# Mutating a minibinder against a MarR-type helix-turn-helix protein

The binder covers a largely helical surface of its target, an HTH MarR-type domain-containing protein from unclassified Spirochaetota. Aromatic and aliphatic side chains line this surface, mixed with polar groups and a short loop. The binder has 63 residues and three helices.

Target sequence: MFSYRINNFPQFIKKVFYDHDISKLDLGINRTQTNILMFVSENSEKSMSEISLMTGLEKSSFTRSVDYLVKNEFITRNSSENDRRIVKLSLTNKGIKAAKLIKNDFDEFLESLISDFSEKDKKDFFESLDGTSKYINRILDGNKKMTAAKQHFLE

Starting binder: MLFAQFPKIVAWIVATAKSEEDVLSLVDDFKEALADADDEDLPGFFENLERRSLREFRRKQRQ

The predicted pose of the binder on its target:
């Protein structure tokens, strides 16, 4: 039975992953650009096409945001040695510094959401997130394993 | 960092939904949660969320 085991999941996702406002950091990048930058920081082996599909962004919005990040020297485009048509994204030194600032600010934001939890409850909360994330990843990897030869997952 | 959570949101919708109507209703729950957001990239994101969640749900139904 899977119905609504996490009934407030949309509100939880909004609270944790959308309500964090990084404009205060004054990095000259918007929310979409920030999401792409942080995704590249965590997924350096992924192609530009894979990152586009995994963020759910419309292709034109993704492309404009990547162009901005390249122009402003947060990331670079690199052709794959195995296939020149495959473009990979990587952080510059400026991009690395920005990603660290964003991560630290997000960690502070997350801590502020649970600041009134006991130390035991904070530990339990993070352990639960890690456990849930692992199961979600196992489900997604199983689907990828089934369709790896077809690549339909990424379309 | 909402956009980076796209695959996890799709996985949650597909695991929770019992029908295609449920898929659409769950996508609407995300739209409602973000109804006050003024973000030009959200409409396209929700369109992609619906399309991808329906596709993955249909695949799951075929086993």
């Amino acid at each position: 039975m899977f119905s609504y085991r996490i009934n407030n999941f949309p509100q939880f996702i909004k609270k944790v992953f959308y309500d964090h406002d990084i404009s205060k950091l004054d990095l000259g990048i918007n929310r979409t650009q920030t999401n792409i930058l942080m995704f590249v920081s965590e997924n350096s082996e992924k192609s530009m096409s894979e990152i586009s599909l995994m963020t759910g962004l419309e292709k034109s919005s993704f492309t404009r945001s990547v162009d901005y990040l390249v122009k402003n020297e947060f990331i670079t485009r690199n052709s794959s040695e195995n296939d020149r048509r495959i473009v990979k994204l990587s952080l510059t030194n400026k991009g690395i510094k920005a990603a660290k600032l964003i991560k630290n600010d997000f960690d502070e934001f997350l801590e502020s959401l649970i600041s009134d939890f006991s130390e035991k409850d904070k530990k339990d909360f993070f352990e639960s997130l890690d456990g849930t994330s692992k199961y979600i990843n196992r489900i997604l990897d199983g689907n990828k394993k089934m369709t790896a030869a077809k690549q339909h997952f990424l379309e | 960092m909402l956009f980076a959570q796209f695959p996890k949101i799709v996985a949650w919708i597909v695991a929770t939904a019992k029908s295609e109507e449920d898929v659409l209703s769950l996508v609407d729950d995300f739209k409602e949660a973000l109804a006050d957001a003024d973000d030009e990239d959200l409409p396209g994101f929700f369109e992609n969320l619906e399309r991808r969640s329906l596709r993955e749900f249909r695949r799951k139904q075929r086993q």

Each candidate adds mutations to the best design so far and is compared with it. All structures and binding effects here are computed, and however reasonable they look, none has been measured.

## F30→E and R55→K

The binder's F30, in helix 2, rests against target F9, P10 and I13, while its R55 has no lasting contact. Computed binding goes down sharply, and the candidate has no reliable pose. Placing a carboxylate on a nonpolar patch is probably more costly than exchanging one positive side chain for another.

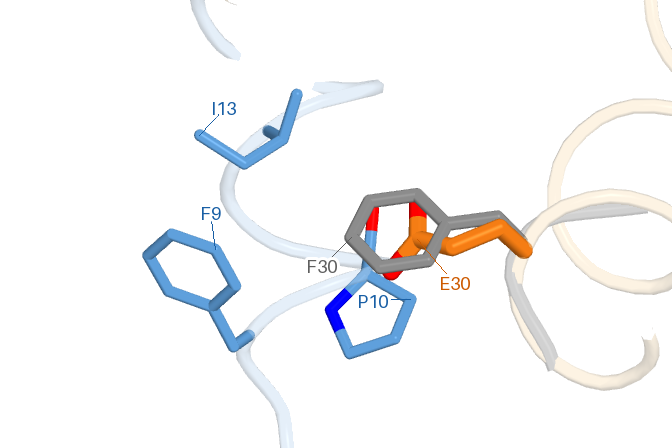
F30→E, laid onto the earlier design's pose near target F9, P10 and I13, with the old side chain gray, the new one orange and target residues blue. The close-ups each come from a single predicted structure, whose polar contacts are dashed; some don't hold up in repeat predictions, and the text doesn't count them.

## A4→M and Q5→M

In helix 1, A4 makes a backbone hydrogen bond to target N35, and Q5 lies against target F17. Predicted affinity rises. M4 keeps the hydrogen bond and adds packing with target N35, M38 and F39, while M5 stays on F17. The longer side chain at position 4 seems to cover nonpolar surface that alanine cannot reach, though either methionine may contribute. Both are carried forward.

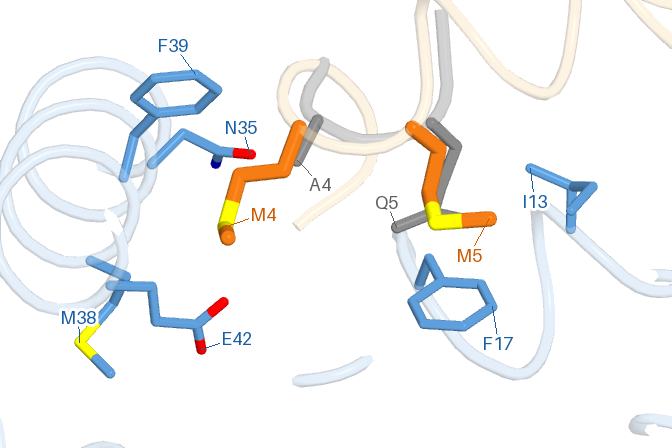
A4→M and Q5→M among target F17, N35, M38 and F39.

## F3→M and L42→P

The binder's F3 contacts target T32, N35 and L57 and hydrogen-bonds to N35 through its backbone. L42, in helix 3, leans on target Y18. The result is a large predicted loss, with no dependable pose. Proline lacks the amide hydrogen that a helix needs and may distort helix 3, and removing the F3 ring could add to the damage.

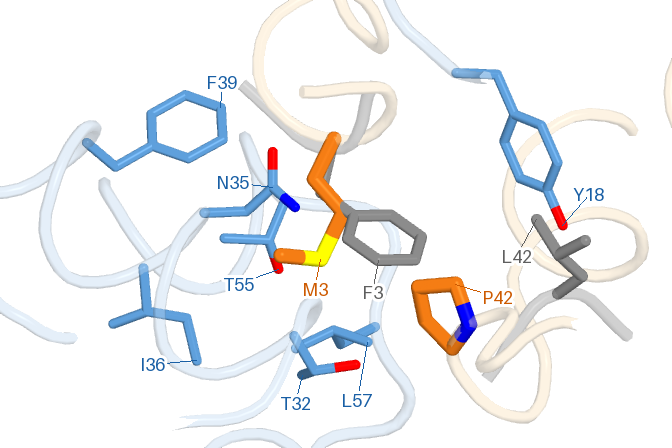
F3→M and L42→P with target Y18, T32, N35 and L57.

## A33→K and R59→Y

A33, in helix 2, touches target P10, and R59, near the binder's end, touches target H152. Computed binding goes down. Y59 remains on H152, and K33 reaches target Q11 as well as P10, so the contacts do not explain the loss. Repulsion from nearby target K14 is one possibility.

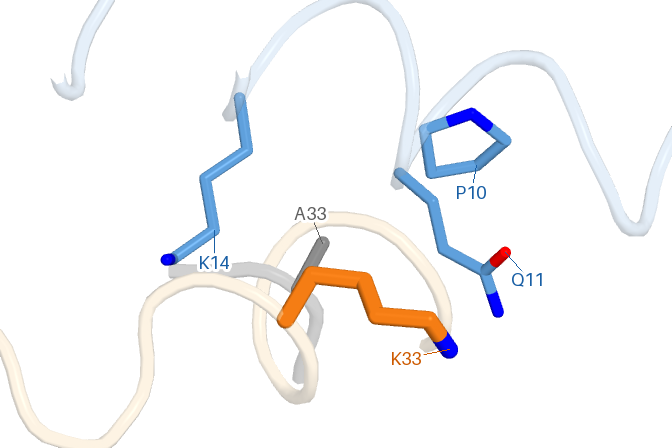
A33→K beside target P10, Q11 and K14.

## F6→L and N48→L

The binder's F6 spreads over target M54, T55, G56 and F153, and its N48 hydrogen-bonds to the backbone of G56. Predicted affinity falls steeply. Both leucines only graze the target, the pose moves, and binder F3 and M4 lose their backbone bonds to target N35, although binder M1 gains one. Leucine offers neither a broad ring nor a polar amide, which probably loosens the hold around G56.

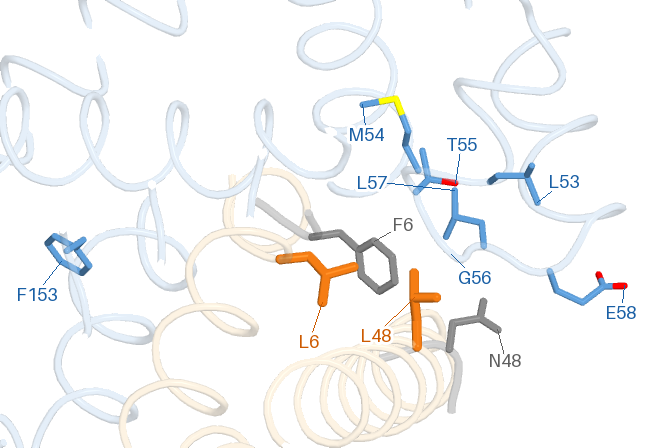
F6→L and N48→L around target M54, T55, G56 and F153.

## A37→V and R55→E

A37, in the loop before helix 3, sits on target Y18, and binder R55 now touches target H152. This candidate brings a predicted loss. E55 makes no stable contact. V37 stays on Y18, but binder L42 leaves that ring as D39 moves against it. The branched valine may rearrange this corner, or the lost arginine contact may be responsible.

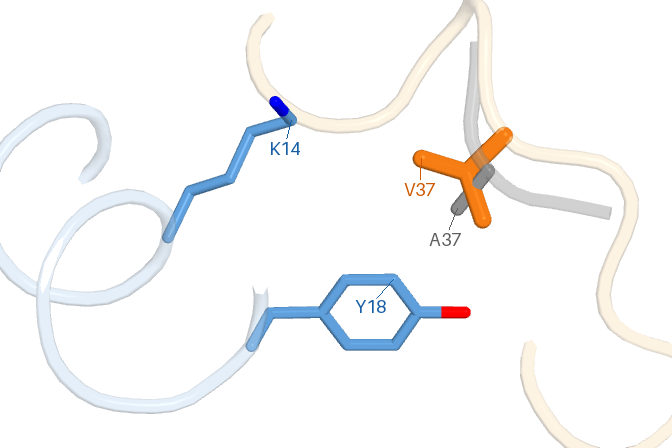
A37→V near target K14 and Y18.

## L2→H and A33→D

The binder's L2 lies against target Y18, and its backbone hydrogen-bonds to target F17 and N35. A33 touches target P10. Computed binding drops a long way, and no trustworthy pose emerges. Both mutations put polar groups where nonpolar ones meet the target, so the cost of shedding their water is a plausible cause.

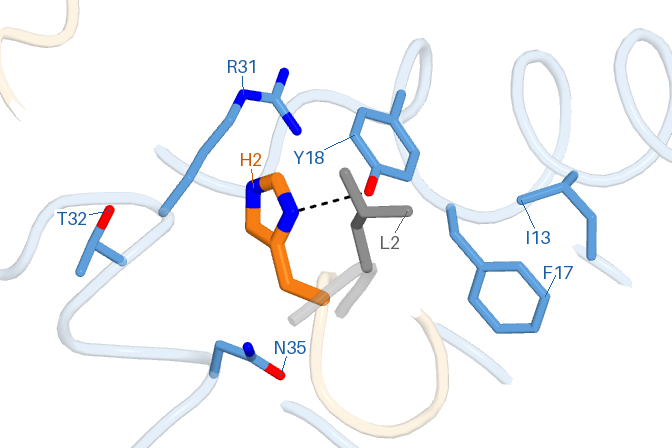
L2→H surrounded by target F17, Y18 and N35.

## A11→F and L34→R

A11, in helix 1, contacts target I136 and L140, while L34, in helix 2, contacts target K14 and Y18. The predicted loss is large, and the binder cannot be placed with confidence. Phenylalanine may be too bulky for the alanine's space, and arginine brings positive charge next to K14. Either could disrupt the fit.

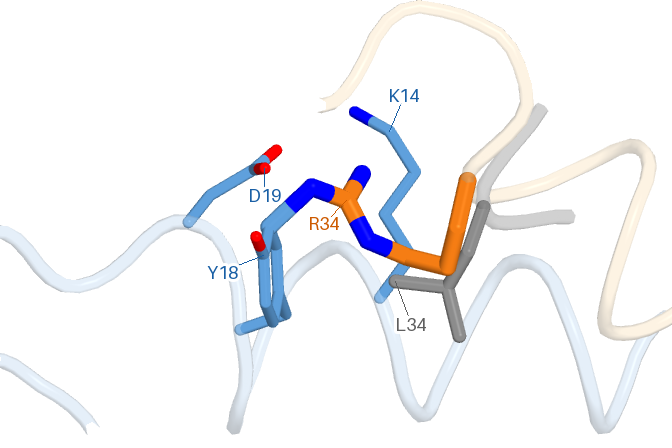
L34→R next to target K14 and Y18.

## L2→M and F6→V

Binder L2 holds target Y18 with its side chain and F17 and N35 with its backbone, while F6 covers target M54, T55, G56 and F153. Predicted affinity falls. M2 preserves the leucine's interactions and adds packing on target I13 and F17, but V6 reaches only G56, and binder M4 loses its bond to N35. The shrunken contact at position 6 is the likelier cause.

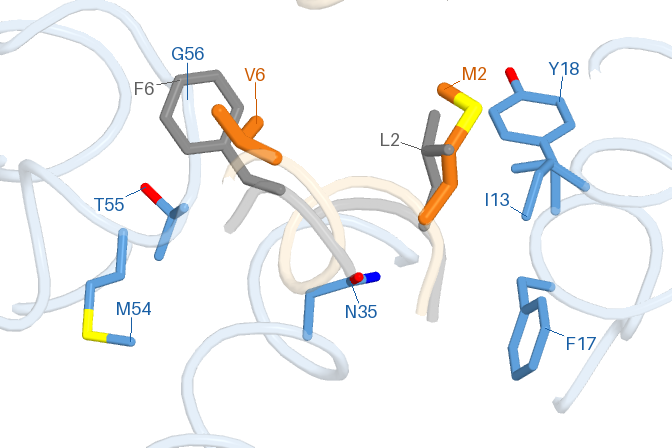
L2→M and F6→V with target I13, F17, Y18, M54, T55 and G56.

## D41→S and G44→S

In helix 3, D41 hydrogen-bonds to target T32 and S61 and touches L57, whereas G44 only brushes target G56. Computed binding goes down heavily. S44 meets target E58, but S41 loses both hydrogen bonds and scarcely reaches T32. Serine is polar too, yet it appears too short to bridge two hydroxyls as the aspartate does.

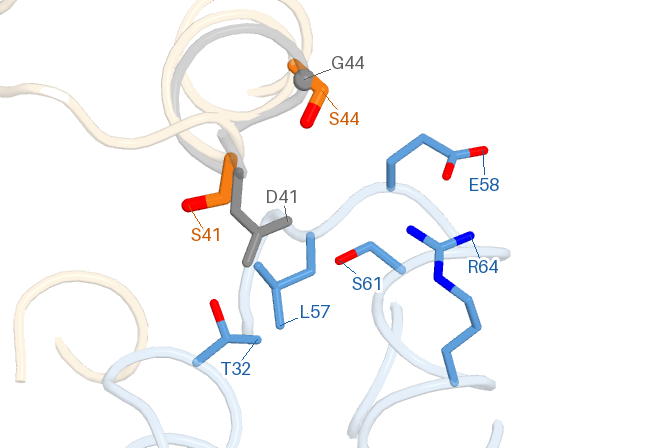
D41→S and G44→S near target T32, L57, E58 and S61.

## L34→F and E47→R

Binder L34 rests on target K14 and Y18, and E47, in helix 3, has no persistent partner. The pair yields a predicted gain. F34 keeps both neighbors, and R47 forms a salt bridge with target E58. A ring may fit better against the tyrosine and the lysine's hydrocarbon stem, while the charge reversal supplies an attraction. Their shares cannot be separated, and both mutations join the best design so far.

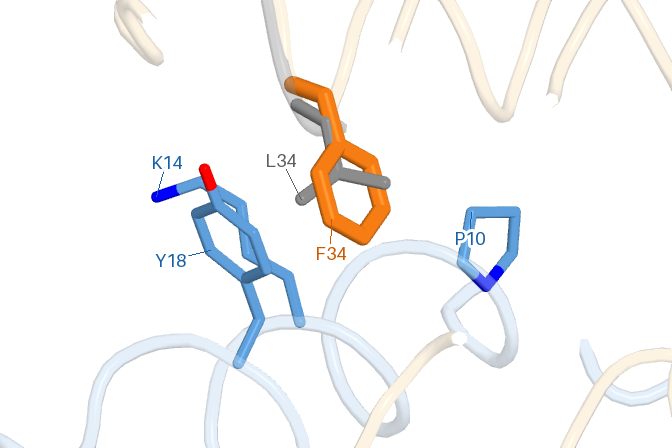
L34→F beside target P10, K14 and Y18.

## F6→P and L42→R

The binder's F6 lies across target M54, T55 and G56, and its L42 touches target Y18. Predicted affinity falls by a wide margin. P6 keeps the same neighbors, but R42 finds no lasting contact and the pose changes. Binder M1 leaves target F106, and L2 loses both Y18 and its backbone bond to F17. Proline may reshape the start of helix 1, while arginine seems a poor substitute for leucine beside Y18.

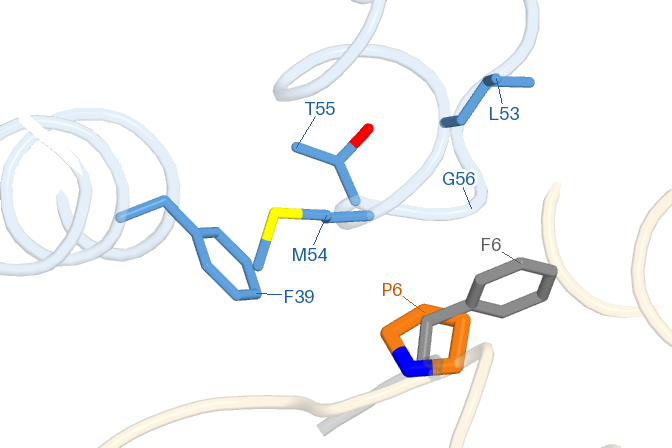
F6→P against target M54, T55 and G56.

## A17→G and L42→W

A17 lies in a binder loop with no regular target contact, and L42 sits against target Y18. A large predicted loss follows, without a credible pose. Tryptophan is nonpolar but may overfill the space by Y18, and glycine could make the loop too flexible.

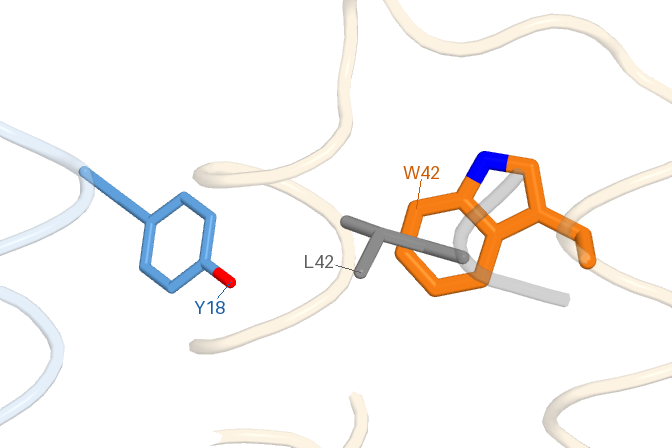
L42→W next to target Y18.

## A15→W and F30→Q

A15, in helix 1, makes no consistent contact, and binder F30 covers target F9, P10 and I13. Computed binding goes down. W15 reaches target Y135, I136 and I139. Q30 still touches P10 and I13 and hydrogen-bonds to the P10 backbone, but it loses F9, and binder A33 loses target Q11. The new contacts apparently fail to make up for the aromatic packing. As with glutamate earlier, a polar side chain seems ill suited to this patch.

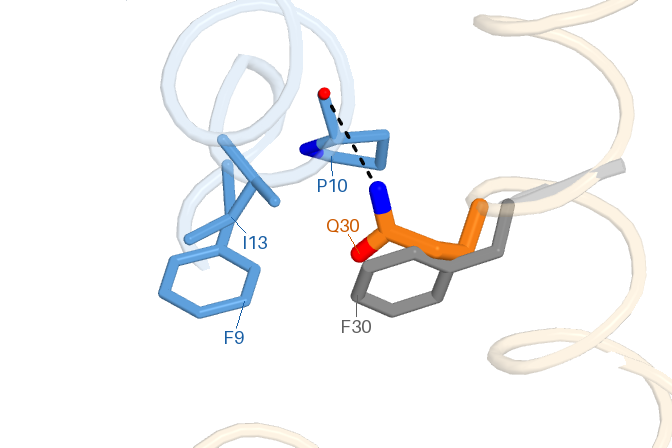
F30→Q facing target F9, P10 and I13.

## M1→W and F6→T

The binder's M1 nestles among target F17, M38 and F106 and pairs its backbone with that of F17. F6 covers target M54, T55 and G56. Predicted affinity drops steeply. W1 touches target M38, I102 and F106 but loses F17, and T6 trades its packing for a hydrogen bond to the T55 backbone. Binder M4 also leaves N35, and P7 leaves M54. A new salt bridge from binder D41 to target R64 seems too little to offset the unseating of helix 1.

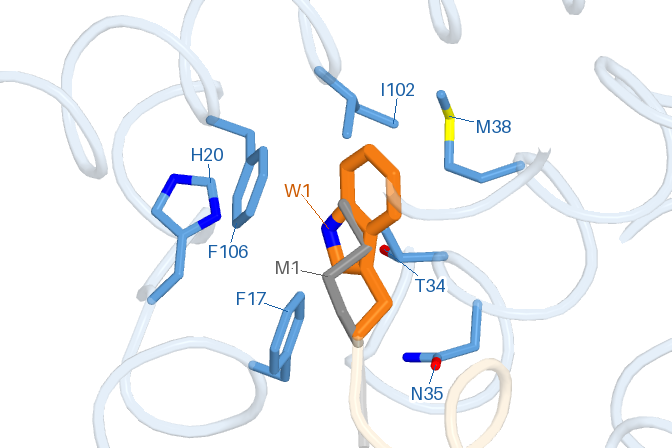
M1→W among target F17, M38, I102 and F106.

## A15→E and A33→V

Binder A15 has no stable partner, and A33 touches target P10 and Q11. Computed binding is essentially unchanged, so the best design so far stays. E15 also finds no partner, while V33 adds contact with target K14. Position 33 appears to tolerate a slightly larger nonpolar group, though the extra contact brings no evident benefit.

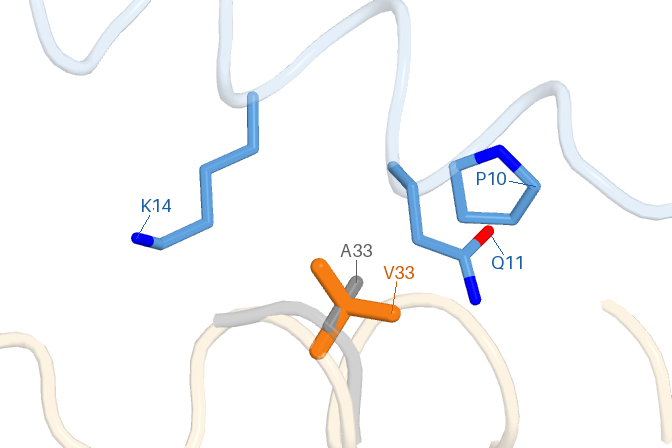
A33→V beside target P10, Q11 and K14.

## F3→Y and M4→E

Binder F3 contacts target T32, N35 and L57, and M4 contacts target N35, M38 and F39. The outcome is a predicted loss. Y3 retains the phenylalanine's contacts. E4 touches F39 and hydrogen-bonds to its backbone, but gives up N35 and M38 and sits near the like charge of target E42. Repulsion and reduced packing at position 4 are the likely explanation.

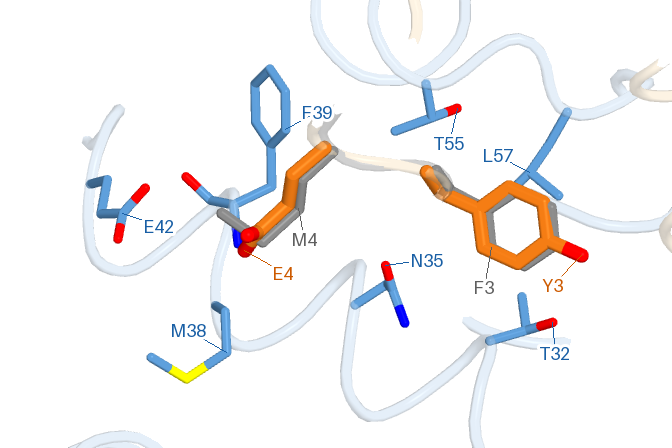
F3→Y and M4→E with target T32, N35, M38, F39, E42 and L57.

## The best design overall

The best design carries A4→M, Q5→M, L34→F and E47→R. Its predicted affinity is far above that of the starting binder, and its interface is modelled with confidence.

Final binder: MLFMMFPKIVAWIVATAKSEEDVLSLVDDFKEAFADADDEDLPGFFRNLERRSLREFRRKQRQ

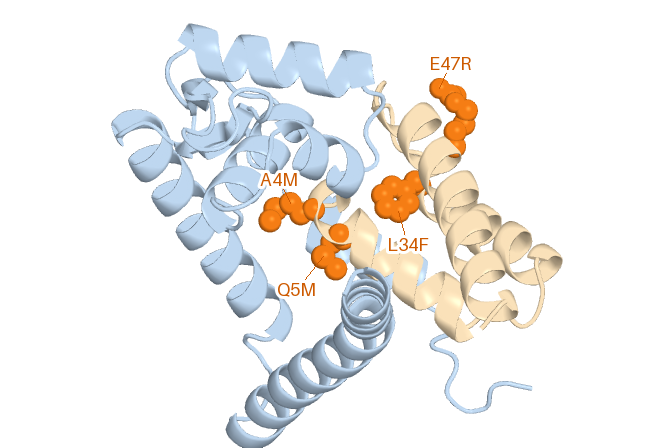
The final complex, with the target pale blue, the binder pale orange and the side chains that differ from the start as orange spheres.

## What this target wants from a binder

Because mutations come in pairs, preferences at single positions are inferences. The predictions favor a nonpolar N-terminal segment whose backbone hydrogen-bonds to target F17 and N35. Binder M1 and M4 suit the surface around target M38, M5 covers F17, L2 meets Y18, and F3 lies by T32 and L57. Phenylalanine is favored at position 6, over target M54 to G56, where every candidate with a replacement shows a predicted loss.

In helix 2, the predictions favor phenylalanine at position 30 against target F9, P10 and I13, a small nonpolar residue at 33, and phenylalanine at 34 beside target K14 and Y18. Helix 3 does best with leucine at 42 and well-matched polar groups: D41 for target T32 and S61, R47 for target E58, and N48 for the G56 backbone. In the preceding loop, binder D39 pairs with target R31.

The predictions argue against charges on nonpolar patches, an acid near target E42, proline at binder positions 6 and 42, and bulky rings at 1, 11 and 42. They favor added contacts that leave the existing packing and hydrogen bonds in place.